# Substitutions in an antibody Fv against a bacterial helix-turn-helix transcriptional regulator

The target was a bacterial helix-turn-helix transcriptional regulator: MGNGKLKQQFGRRLRVLRVLRDITQEQLAERCGVSVDHLSMLERGINGPSFDLLERLADVLGVRVKEMFDFELLEPREGA

The starting Fv, with heavy (HC) and light (LC) chains each numbered sequentially, was: VH: QVQLQQSGAELVKPGASVKLSCKASGYDFDDNKSYWVKQRPGQGLEWIGEINFDNDKTNFNEKFKSKATLTVDKSSSTAYMQLSSLTSEDSAVYYCTRGSVGKYWGQGTLVTVSA VL: DIQMTQSPASLSVSVGETVTITCRASENIDANIAWYQQKQGKSPQLLVYAGDVLEDGVPSRFSGSGSGTQYSLKINSLQSEDFGSYYCQHRDESSLTFGGGTKLEIK

The predicted pose of the binder on its target:
Amino acid sequence: MGNGKLKQQFGRRLRVLRVLRDITQEQLAERCGVSVDHLSMLERGINGPSFDLLERLADVLGVRVKEMFDFELLEPREGA
Amino acid sequence: QVQLQQSGAELVKPGASVKLSCKASGYDFDDNKSYWVKQRPGQGLEWIGEINFDNDKTNFNEKFKSKATLTVDKSSSTAYMQLSSLTSEDSAVYYCTRGSVGKYWGQGTLVTVSA
Amino acid sequence: DIQMTQSPASLSVSVGETVTITCRASENIDANIAWYQQKQGKSPQLLVYAGDVLEDGVPSRFSGSGSGTQYSLKINSLQSEDFGSYYCQHRDESSLTFGGGTKLEIK
Repeated sequence: MGNGKLKQQFGRRLRVLRVLRDITQEQLAERCGVSVDHLSMLERGINGPSFDLLERLADVLGVRVKEMFDFELLEPREGA
Repeated sequence: QVQLQQSGAELVKPGASVKLSCKASGYDFDDNKSYWVKQRPGQGLEWIGEINFDNDKTNFNEKFKSKATLTVDKSSSTAYMQLSSLTSEDSAVYYCTRGSVGKYWGQGTLVTVSA
Repeated sequence: DIQMTQSPASLSVSVGETVTITCRASENIDANIAWYQQKQGKSPQLLVYAGDVLEDGVPSRFSGSGSGTQYSLKINSLQSEDFGSYYCQHRDESSLTFGGGTKLEIK
């Protein structure tokens, strides 16, 4: 069992992409065919998505799947 | 870099109309919406409405549905807002914004309604 | 439409202090919230979006937090250039609502 870092990074990225589309968790869940609770758990990094769900999320959000993994580091930023 | 240039200050009489413009350069491809915001002197920010450049669909704050008309010219990346039947309550600075979360703001256009 | 109740309406604080500004939404907004700074005579500038994501170029002394209906903007180690007004903003597909604003004055 991993430490959950990937799920947390993905959940944060998913939340950002959703907010940039001005939609609620309920709206995204409905359009992707999952429960609001399931989407909430994805954004909180509790669960990971199936590949089928990744494709549906990418389609609804209007991005390629690779963009859903374009994470920022979770560690504090250091000066250049 | 994205820049929003708004049209110049307006001094108008009650009952008139004005049309404000907001031209974008260095366009950010993440968002196709333009938003308008009102700020009276010394007061907070009020959303007026938005327009989508792709399909011209608008959404308005109910308070402004009969006051403001929004249009776009996609070829020049310019959004327009017309304010009608002006009163002293319409004297304010009007901002345009672009970007998914209001990332880019114009410099504001002062409208003064004076008899 | 969703109401955004922002507090406090004003603060008078010293350089070096920590400030917290809060916004309460009338219903769950799923982190669809942004925070703006507006200096006297200037356009608003984005500080934080999606609840806790810092906009590029914004100093790390600014941070956002919260979930559900309760959100906060925190300014650690306040600097003299931080005075001005701050606004929270909620947005969804049909509407956009600003909080009433917080005027931050430096003693």

All structures and binding outcomes here were predicted by computer, and none was measured.

Step 1. HC S100W, in CDR-H3, was predicted to be strongly deleterious. The serine had rested against target L20 and hydrogen-bonded to its backbone, whereas the tryptophan variant could not be placed reliably on the target. A small hydroxyl side chain can approach a helix backbone closely, and the indole was probably too bulky to do so. The starting design remained the parent sequence.

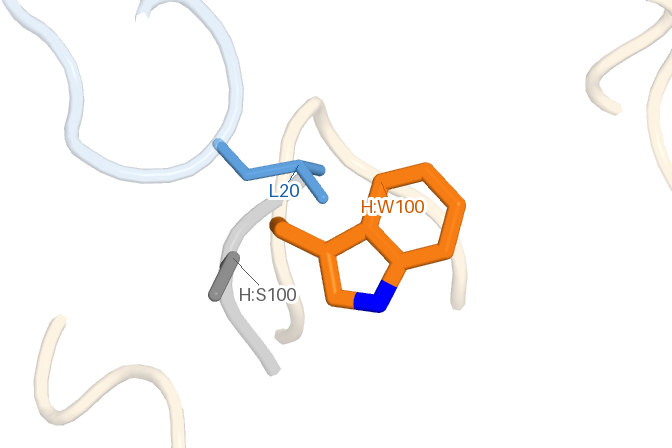
HC S100W beside target L20, with the old side chain in gray, the new one in orange and the target in blue. Throughout, dashed lines are the polar contacts of just the one model drawn; the text follows the consensus of the predictions, so the two can differ.

Step 2. HC K103M (CDR-H3), LC A31G (CDR-L1), and LC R91K and E93G (CDR-L3) together made the modelled interaction much weaker. HC K103 had made no stable contact, but LC A31 had touched target R15, LC R91 had formed a salt bridge with target D22, and LC E93 had paired with target R31 while lying against target I23. No dependable binding mode emerged. Disrupted charge pairing was a plausible cause, although no single substitution could be blamed, and the set was discarded.

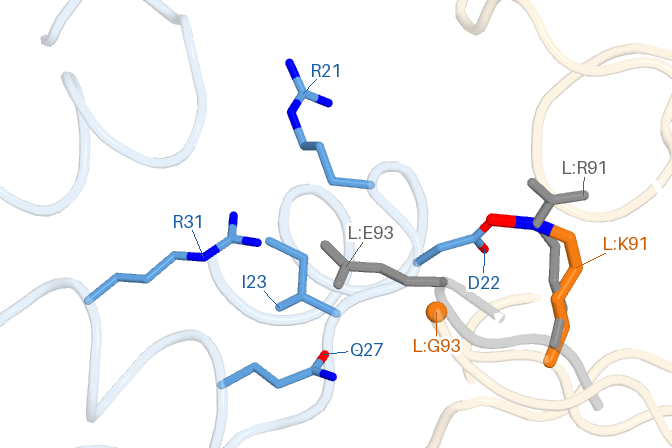
LC E93G and R91K with target R21, D22, I23, Q27 and R31.

Step 3. With LC D92Y, in CDR-L3, predicted binding fell sharply. The aspartate had only grazed target D22, yet the variant had no well-defined position on the target. So slight a contact did not explain the loss, though the large ring may have disturbed the loop carrying LC R91 and E93. The aspartate stayed.

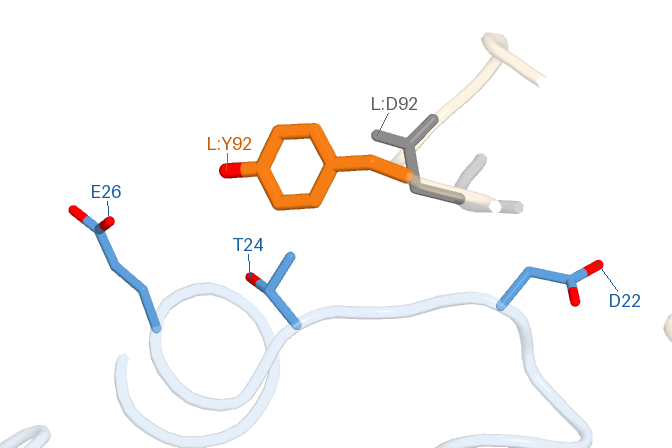
LC D92Y, overlaid on the parent's pose, with target D22, T24 and E26.

Step 4. LC A31F, in CDR-L1, was predicted to be beneficial. Like the alanine, the phenylalanine lay against R15 in a target helix. An aromatic ring offers arginine a broader surface and the possibility of a cation–π interaction. This apparently outweighed the loss of hydrogen bonds from LC D30 to the backbone of target Q25 and from the backbone of LC A50 to target R15. The variant became the parent sequence.

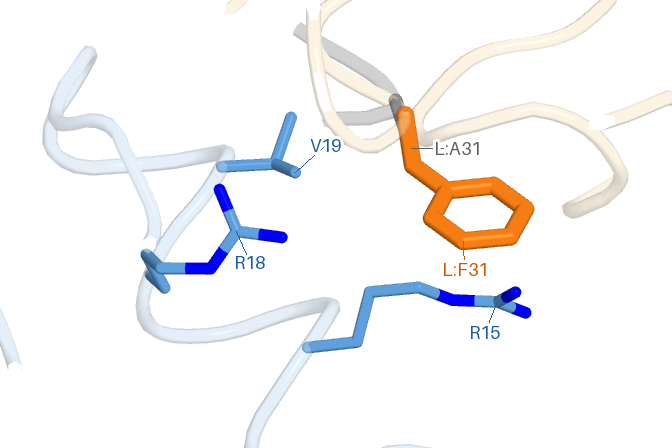
LC A31F with target R15, R18 and V19.

Step 5. LC F31G, at the same position, greatly weakened the modelled interaction. The ring that had covered target R15 was gone, and no reliable complex was found. Glycine has no side chain to pack with and also makes a loop more flexible, and either effect could have contributed. Phenylalanine was retained.

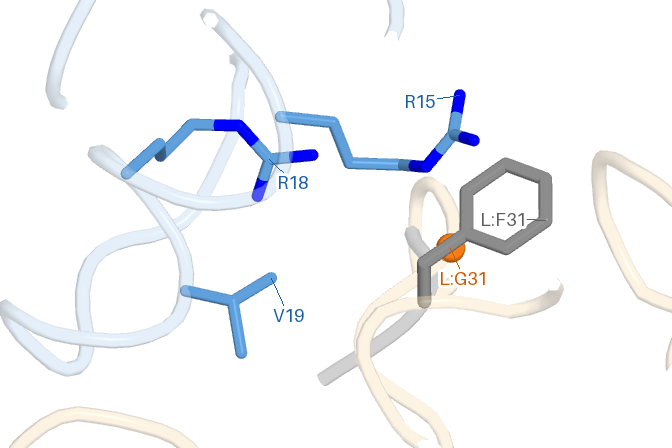
LC F31G with target R15, R18 and V19.

Step 6. The combination of HC D28I and Y35K (CDR-H1) with LC D52W and D56N (CDR-L2) was predicted to be highly deleterious. HC D28 had lacked a lasting contact, HC Y35 had only brushed target D22, and LC D56 had sat near the like charge of target E75. LC D52, however, had formed salt bridges with target R12 and R15, which tryptophan cannot make. That loss seemed the likeliest reason why the variant's placement became uncertain, though this step did not isolate it. None of the substitutions was kept.

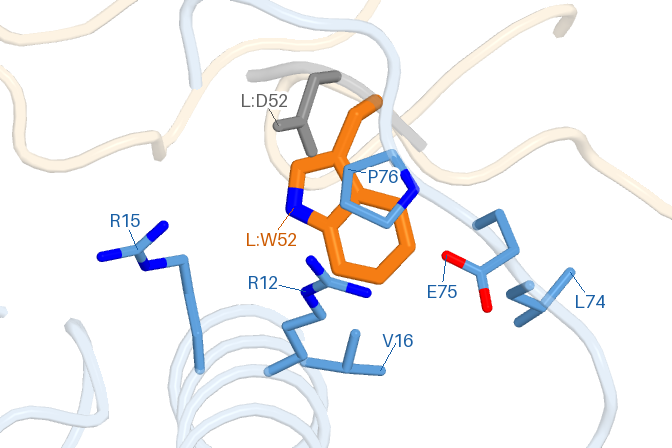
LC D52W with target R12, R15, V16, L74, E75 and P76.

Step 7. LC D30N, in CDR-L1, made the modelled interaction much weaker. The asparagine preserved the backbone hydrogen bond to target R18 and the packing against target Q25, and it added a hydrogen bond to that glutamine. The Fv shifted, however, and LC Y49 lost a hydrogen bond to the backbone of target L74. These modest changes did not account for so large a decline. The parent sequence was unchanged.

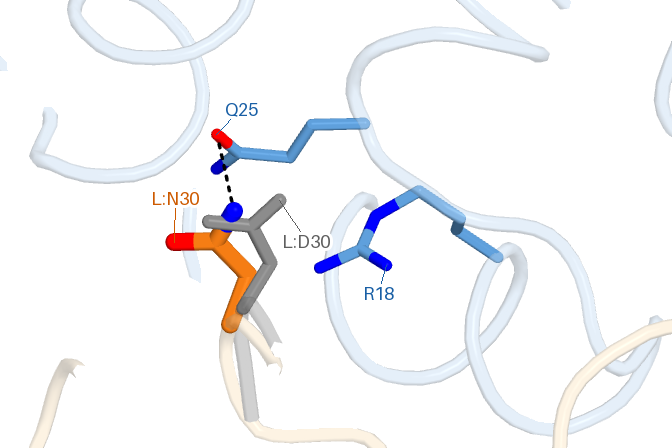
LC D30N with target R18 and Q25.

Step 8. LC R91H, in CDR-L3, was predicted to be deleterious. The arginine's salt bridge with target D22 gave way to a hydrogen bond, and the histidine leaned on target V19. As the Fv shifted, HC K33 gained a salt bridge and HC S100 a hydrogen bond to target D22, while LC Y49 lost its bond to target L74. The shorter, mostly uncharged histidine appeared to suit the acidic target loop less well, even with this help, and arginine was retained.

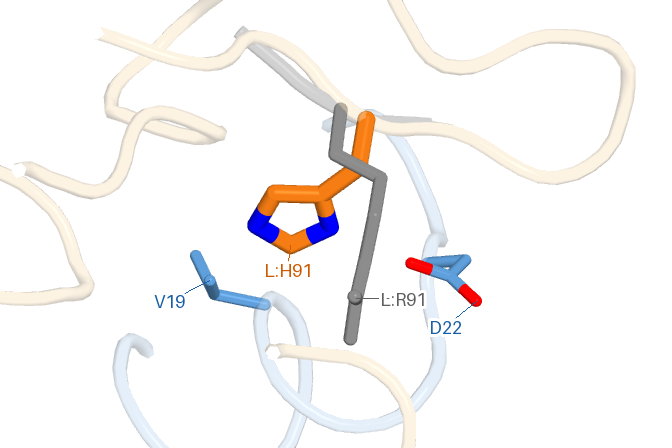
LC R91H with target V19 and D22.

Step 9. After LC F31N, in CDR-L1, the modelled interaction was far weaker. Asparagine still touched target R15, and the hydrogen bonds lost in step 4 returned, although the one between LC Y49 and target L74 disappeared. Taken with the alanine and glycine variants, this suggested that a broad nonpolar face against target R15 was worth more than the recovered bonds. LC F31 stayed.

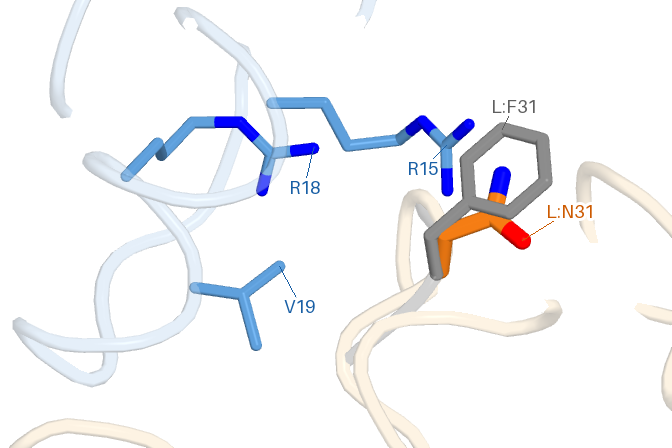
LC F31N with target R15, R18 and V19.

Step 10. LC N32Q, in CDR-L1, strengthened the modelled interaction. Both amides hydrogen-bonded to the backbone of I23 in a target loop, but glutamine is longer by a methylene group, and the Fv shifted. The extra reach may have allowed a better fit, though the contacts gave no clear explanation. The bond between LC Y49 and target L74 was lost here too, so it seemed dispensable. This variant became the parent sequence.

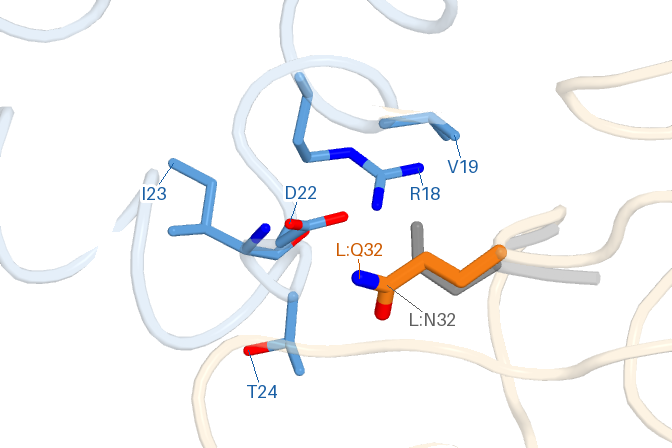
LC N32Q with target R18, V19, D22, I23 and T24.

Step 11. HC D30T (CDR-H1), HC V101P (CDR-H3), LC D30N (CDR-L1) and LC L96K (CDR-L3) were jointly predicted to be beneficial. LC K96 formed a salt bridge with target D22, where leucine had made no stable contact, and LC N30 again hydrogen-bonded to target Q25. HC T30, like its predecessor, did not engage the target, while packing against target L20 loosened at HC positions 100 and 101. The new salt bridge was a plausible source of the gain, but it was not tested alone. LC D30N had been strongly deleterious in the step 7 prediction, so its effect either depended on context or was outweighed here. All four substitutions entered the parent sequence.

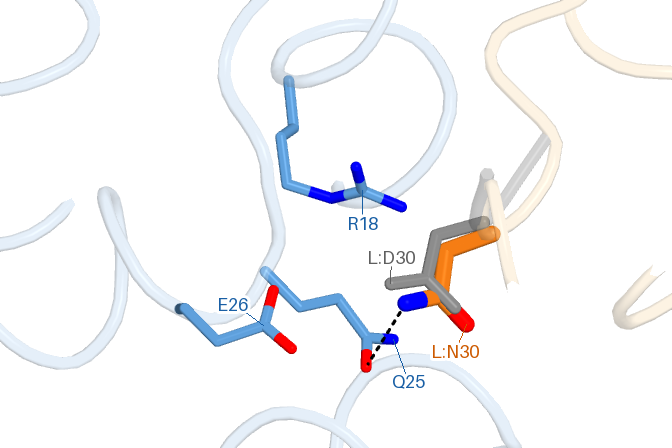
LC D30N with target R18, Q25 and E26.

Step 12. The framework substitution LC Y49D was predicted to be severely deleterious. The tyrosine ring had rested on target L20, and with aspartate the Fv found no convincing orientation. A short, charged side chain was probably a poor partner for this hydrophobic part of the helix, since it offers little packing surface and is costly to remove from water. Tyrosine was kept.

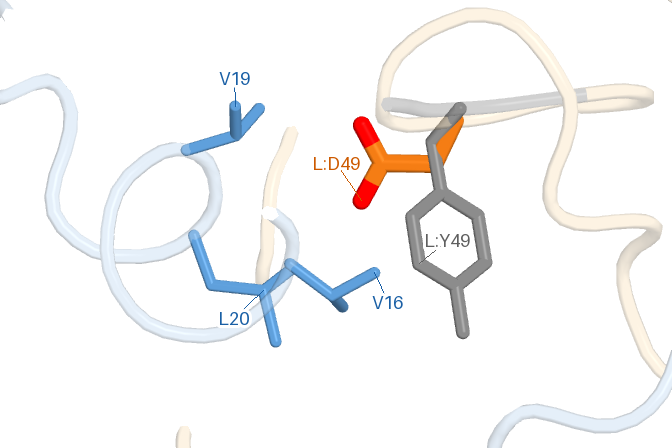
LC Y49D, overlaid on the parent's pose, with target V16, V19 and L20.

Step 13. LC A50Q, in CDR-L2, left the modelled interaction much weaker. The alanine's methyl group had nestled against target V16 and V19, on neighbouring turns of a helix, whereas the glutamine variant could not be positioned with confidence. The new side chain may have been too long, too polar or both, and it was not carried forward.

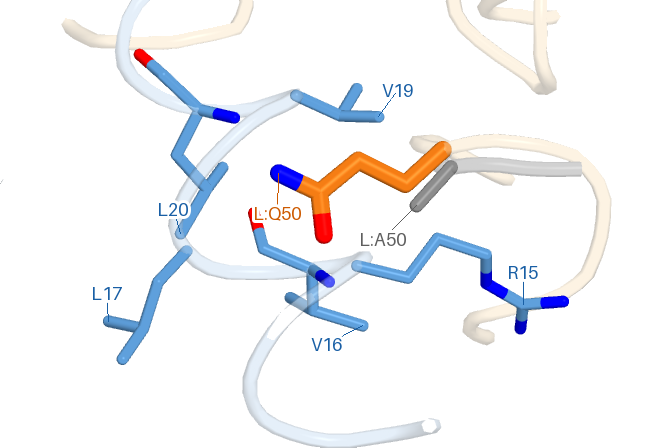
LC A50Q, overlaid on the parent's pose, with target R15, V16, L17, V19 and L20.

Step 14. Combining HC S100P and P101A (CDR-H3) with LC Q32S (CDR-L1) and LC K96T (CDR-L3) was predicted to be strongly deleterious. The Fv adopted a different binding mode. HC P100 lay against target V19, D22 and I23 but lacked the serine's hydrogen bond to target L20, and HC A101 skimmed target V19 instead of L20. LC Q32 had bonded to the backbone of target I23 and leaned on target T24, whereas LC S32 only brushed target R15. LC T96 lost the salt bridge with target D22. The new packing apparently could not replace these polar contacts, although the individual effects were inseparable. The set was discarded.

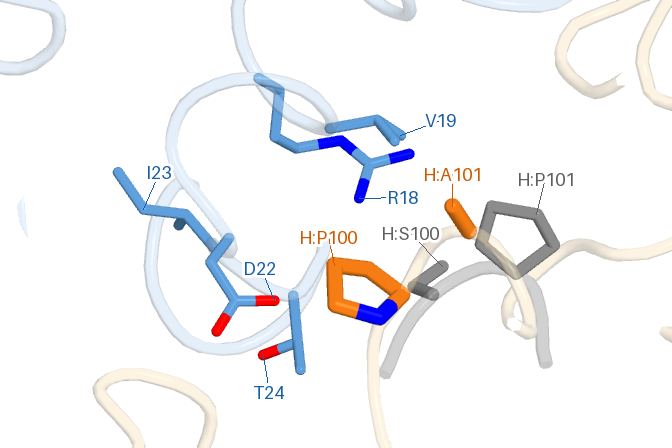
HC S100P and P101A, with the parent overlaid on the new pose, near target R18, V19, D22, I23 and T24.

Step 15. LC A50L, in CDR-L2, caused a large drop in predicted binding. Leucine might have suited target V16 and V19 chemically, yet no trustworthy complex emerged. Since polar glutamine and nonpolar leucine fared alike, size was the more likely constraint: the helix seemed to approach too closely for much more than a methyl group. Alanine remained.

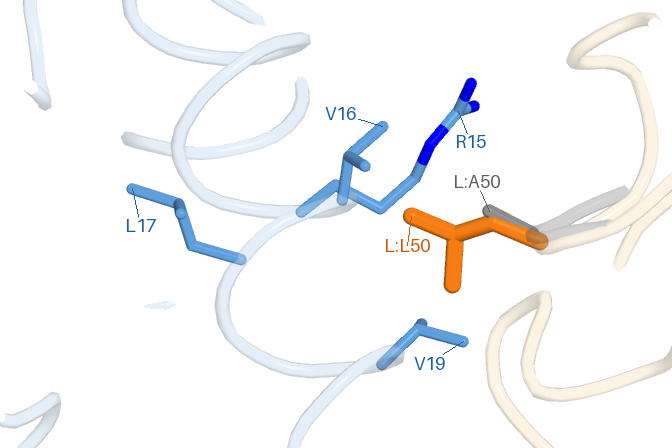
LC A50L, overlaid on the parent's pose, with target R15, V16, L17 and V19.

Step 16. LC L54F, also in CDR-L2, was predicted to be neutral. Neither leucine nor phenylalanine made a persistent contact with the target, so exchanging one hydrophobic side chain for another presumably left the interface much as it had been. The parent sequence kept its leucine.

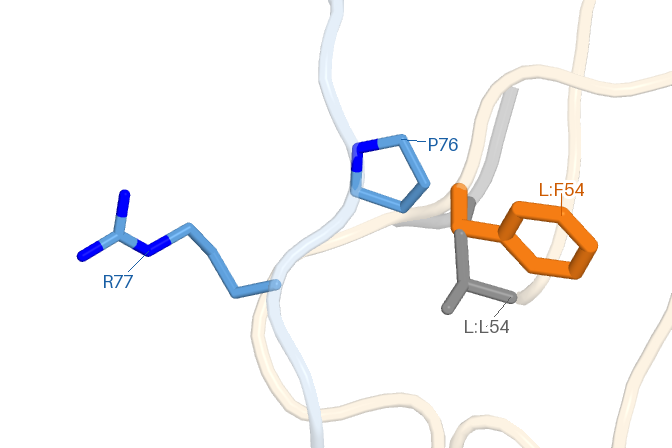
LC L54F with target P76 and R77.

Step 17. With LC D52A, in CDR-L2, the modelled interaction became far weaker. Alanine removed the carboxylate that had paired with target R12 and R15, and the Fv no longer had a reliable placement. This substitution was made alone and added no bulk, unlike the tryptophan in step 6, so it pointed more directly to a need for negative charge. Aspartate was retained.

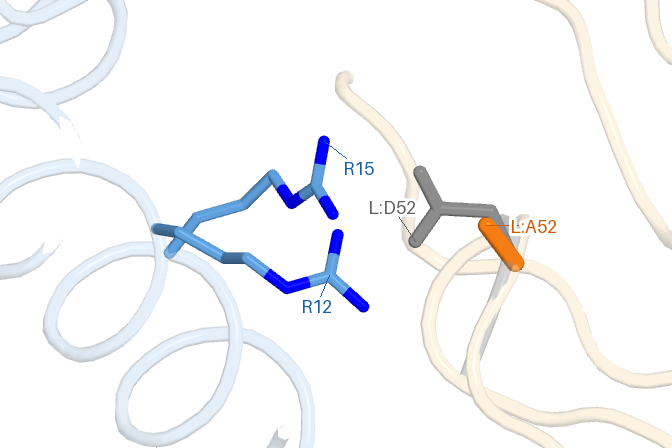
LC D52A, overlaid on the parent's pose, with target R12 and R15.

The best design was the parent sequence established in step 11, which was predicted to bind far better than the starting Fv. It carried HC D30T and V101P together with LC D30N, A31F, N32Q and L96K, and its interface was modelled with confidence.

Its sequence was: VH: QVQLQQSGAELVKPGASVKLSCKASGYDFTDNKSYWVKQRPGQGLEWIGEINFDNDKTNFNEKFKSKATLTVDKSSSTAYMQLSSLTSEDSAVYYCTRGSPGKYWGQGTLVTVSA VL: DIQMTQSPASLSVSVGETVTITCRASENINFQIAWYQQKQGKSPQLLVYAGDVLEDGVPSRFSGSGSGTQYSLKINSLQSEDFGSYYCQHRDESSKTFGGGTKLEIK

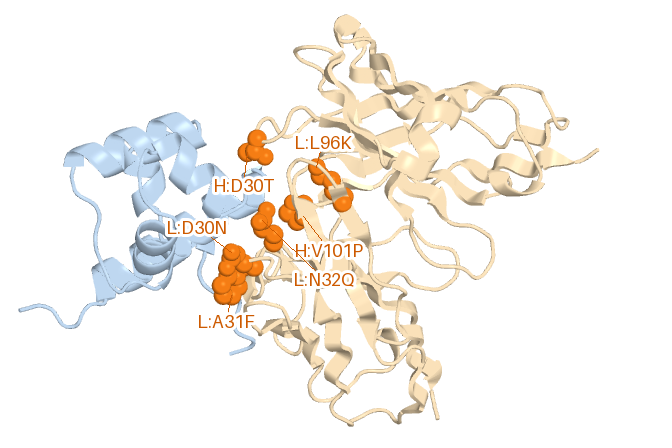
The whole final complex, with the target in pale blue, the Fv in pale orange and the side chains that differ from the start as orange spheres.

Overall, the predictions favored an interface carried mainly by the light chain, with charges complementary to the target's. Target R12 and R15 called for an acidic residue at LC 52, and target R15 also for an aromatic face at LC 31. The acidic target D22 was best served by arginine at LC 91, joined by lysine at LC 96, while glutamate at LC 93 paired with target R31. The evidence for those last two positions came only from combined substitutions.

On the hydrophobic patch of target V16, V19 and L20, the predictions favored a small alanine at LC 50 beside the ring of LC Y49. The target backbone at L20 and I23 was matched by hydrogen bonds from a compact serine at HC 100 and a glutamine at LC 32. Asparagine at LC 30 engaged target R18 and Q25, but it was favored only in company with other substitutions. The changes to avoid, according to the predictions, were added bulk at LC 50, LC 92 or HC 100, loss of charge at LC 52 or LC 91, and small or polar replacements for the rings at LC 31 and LC 49.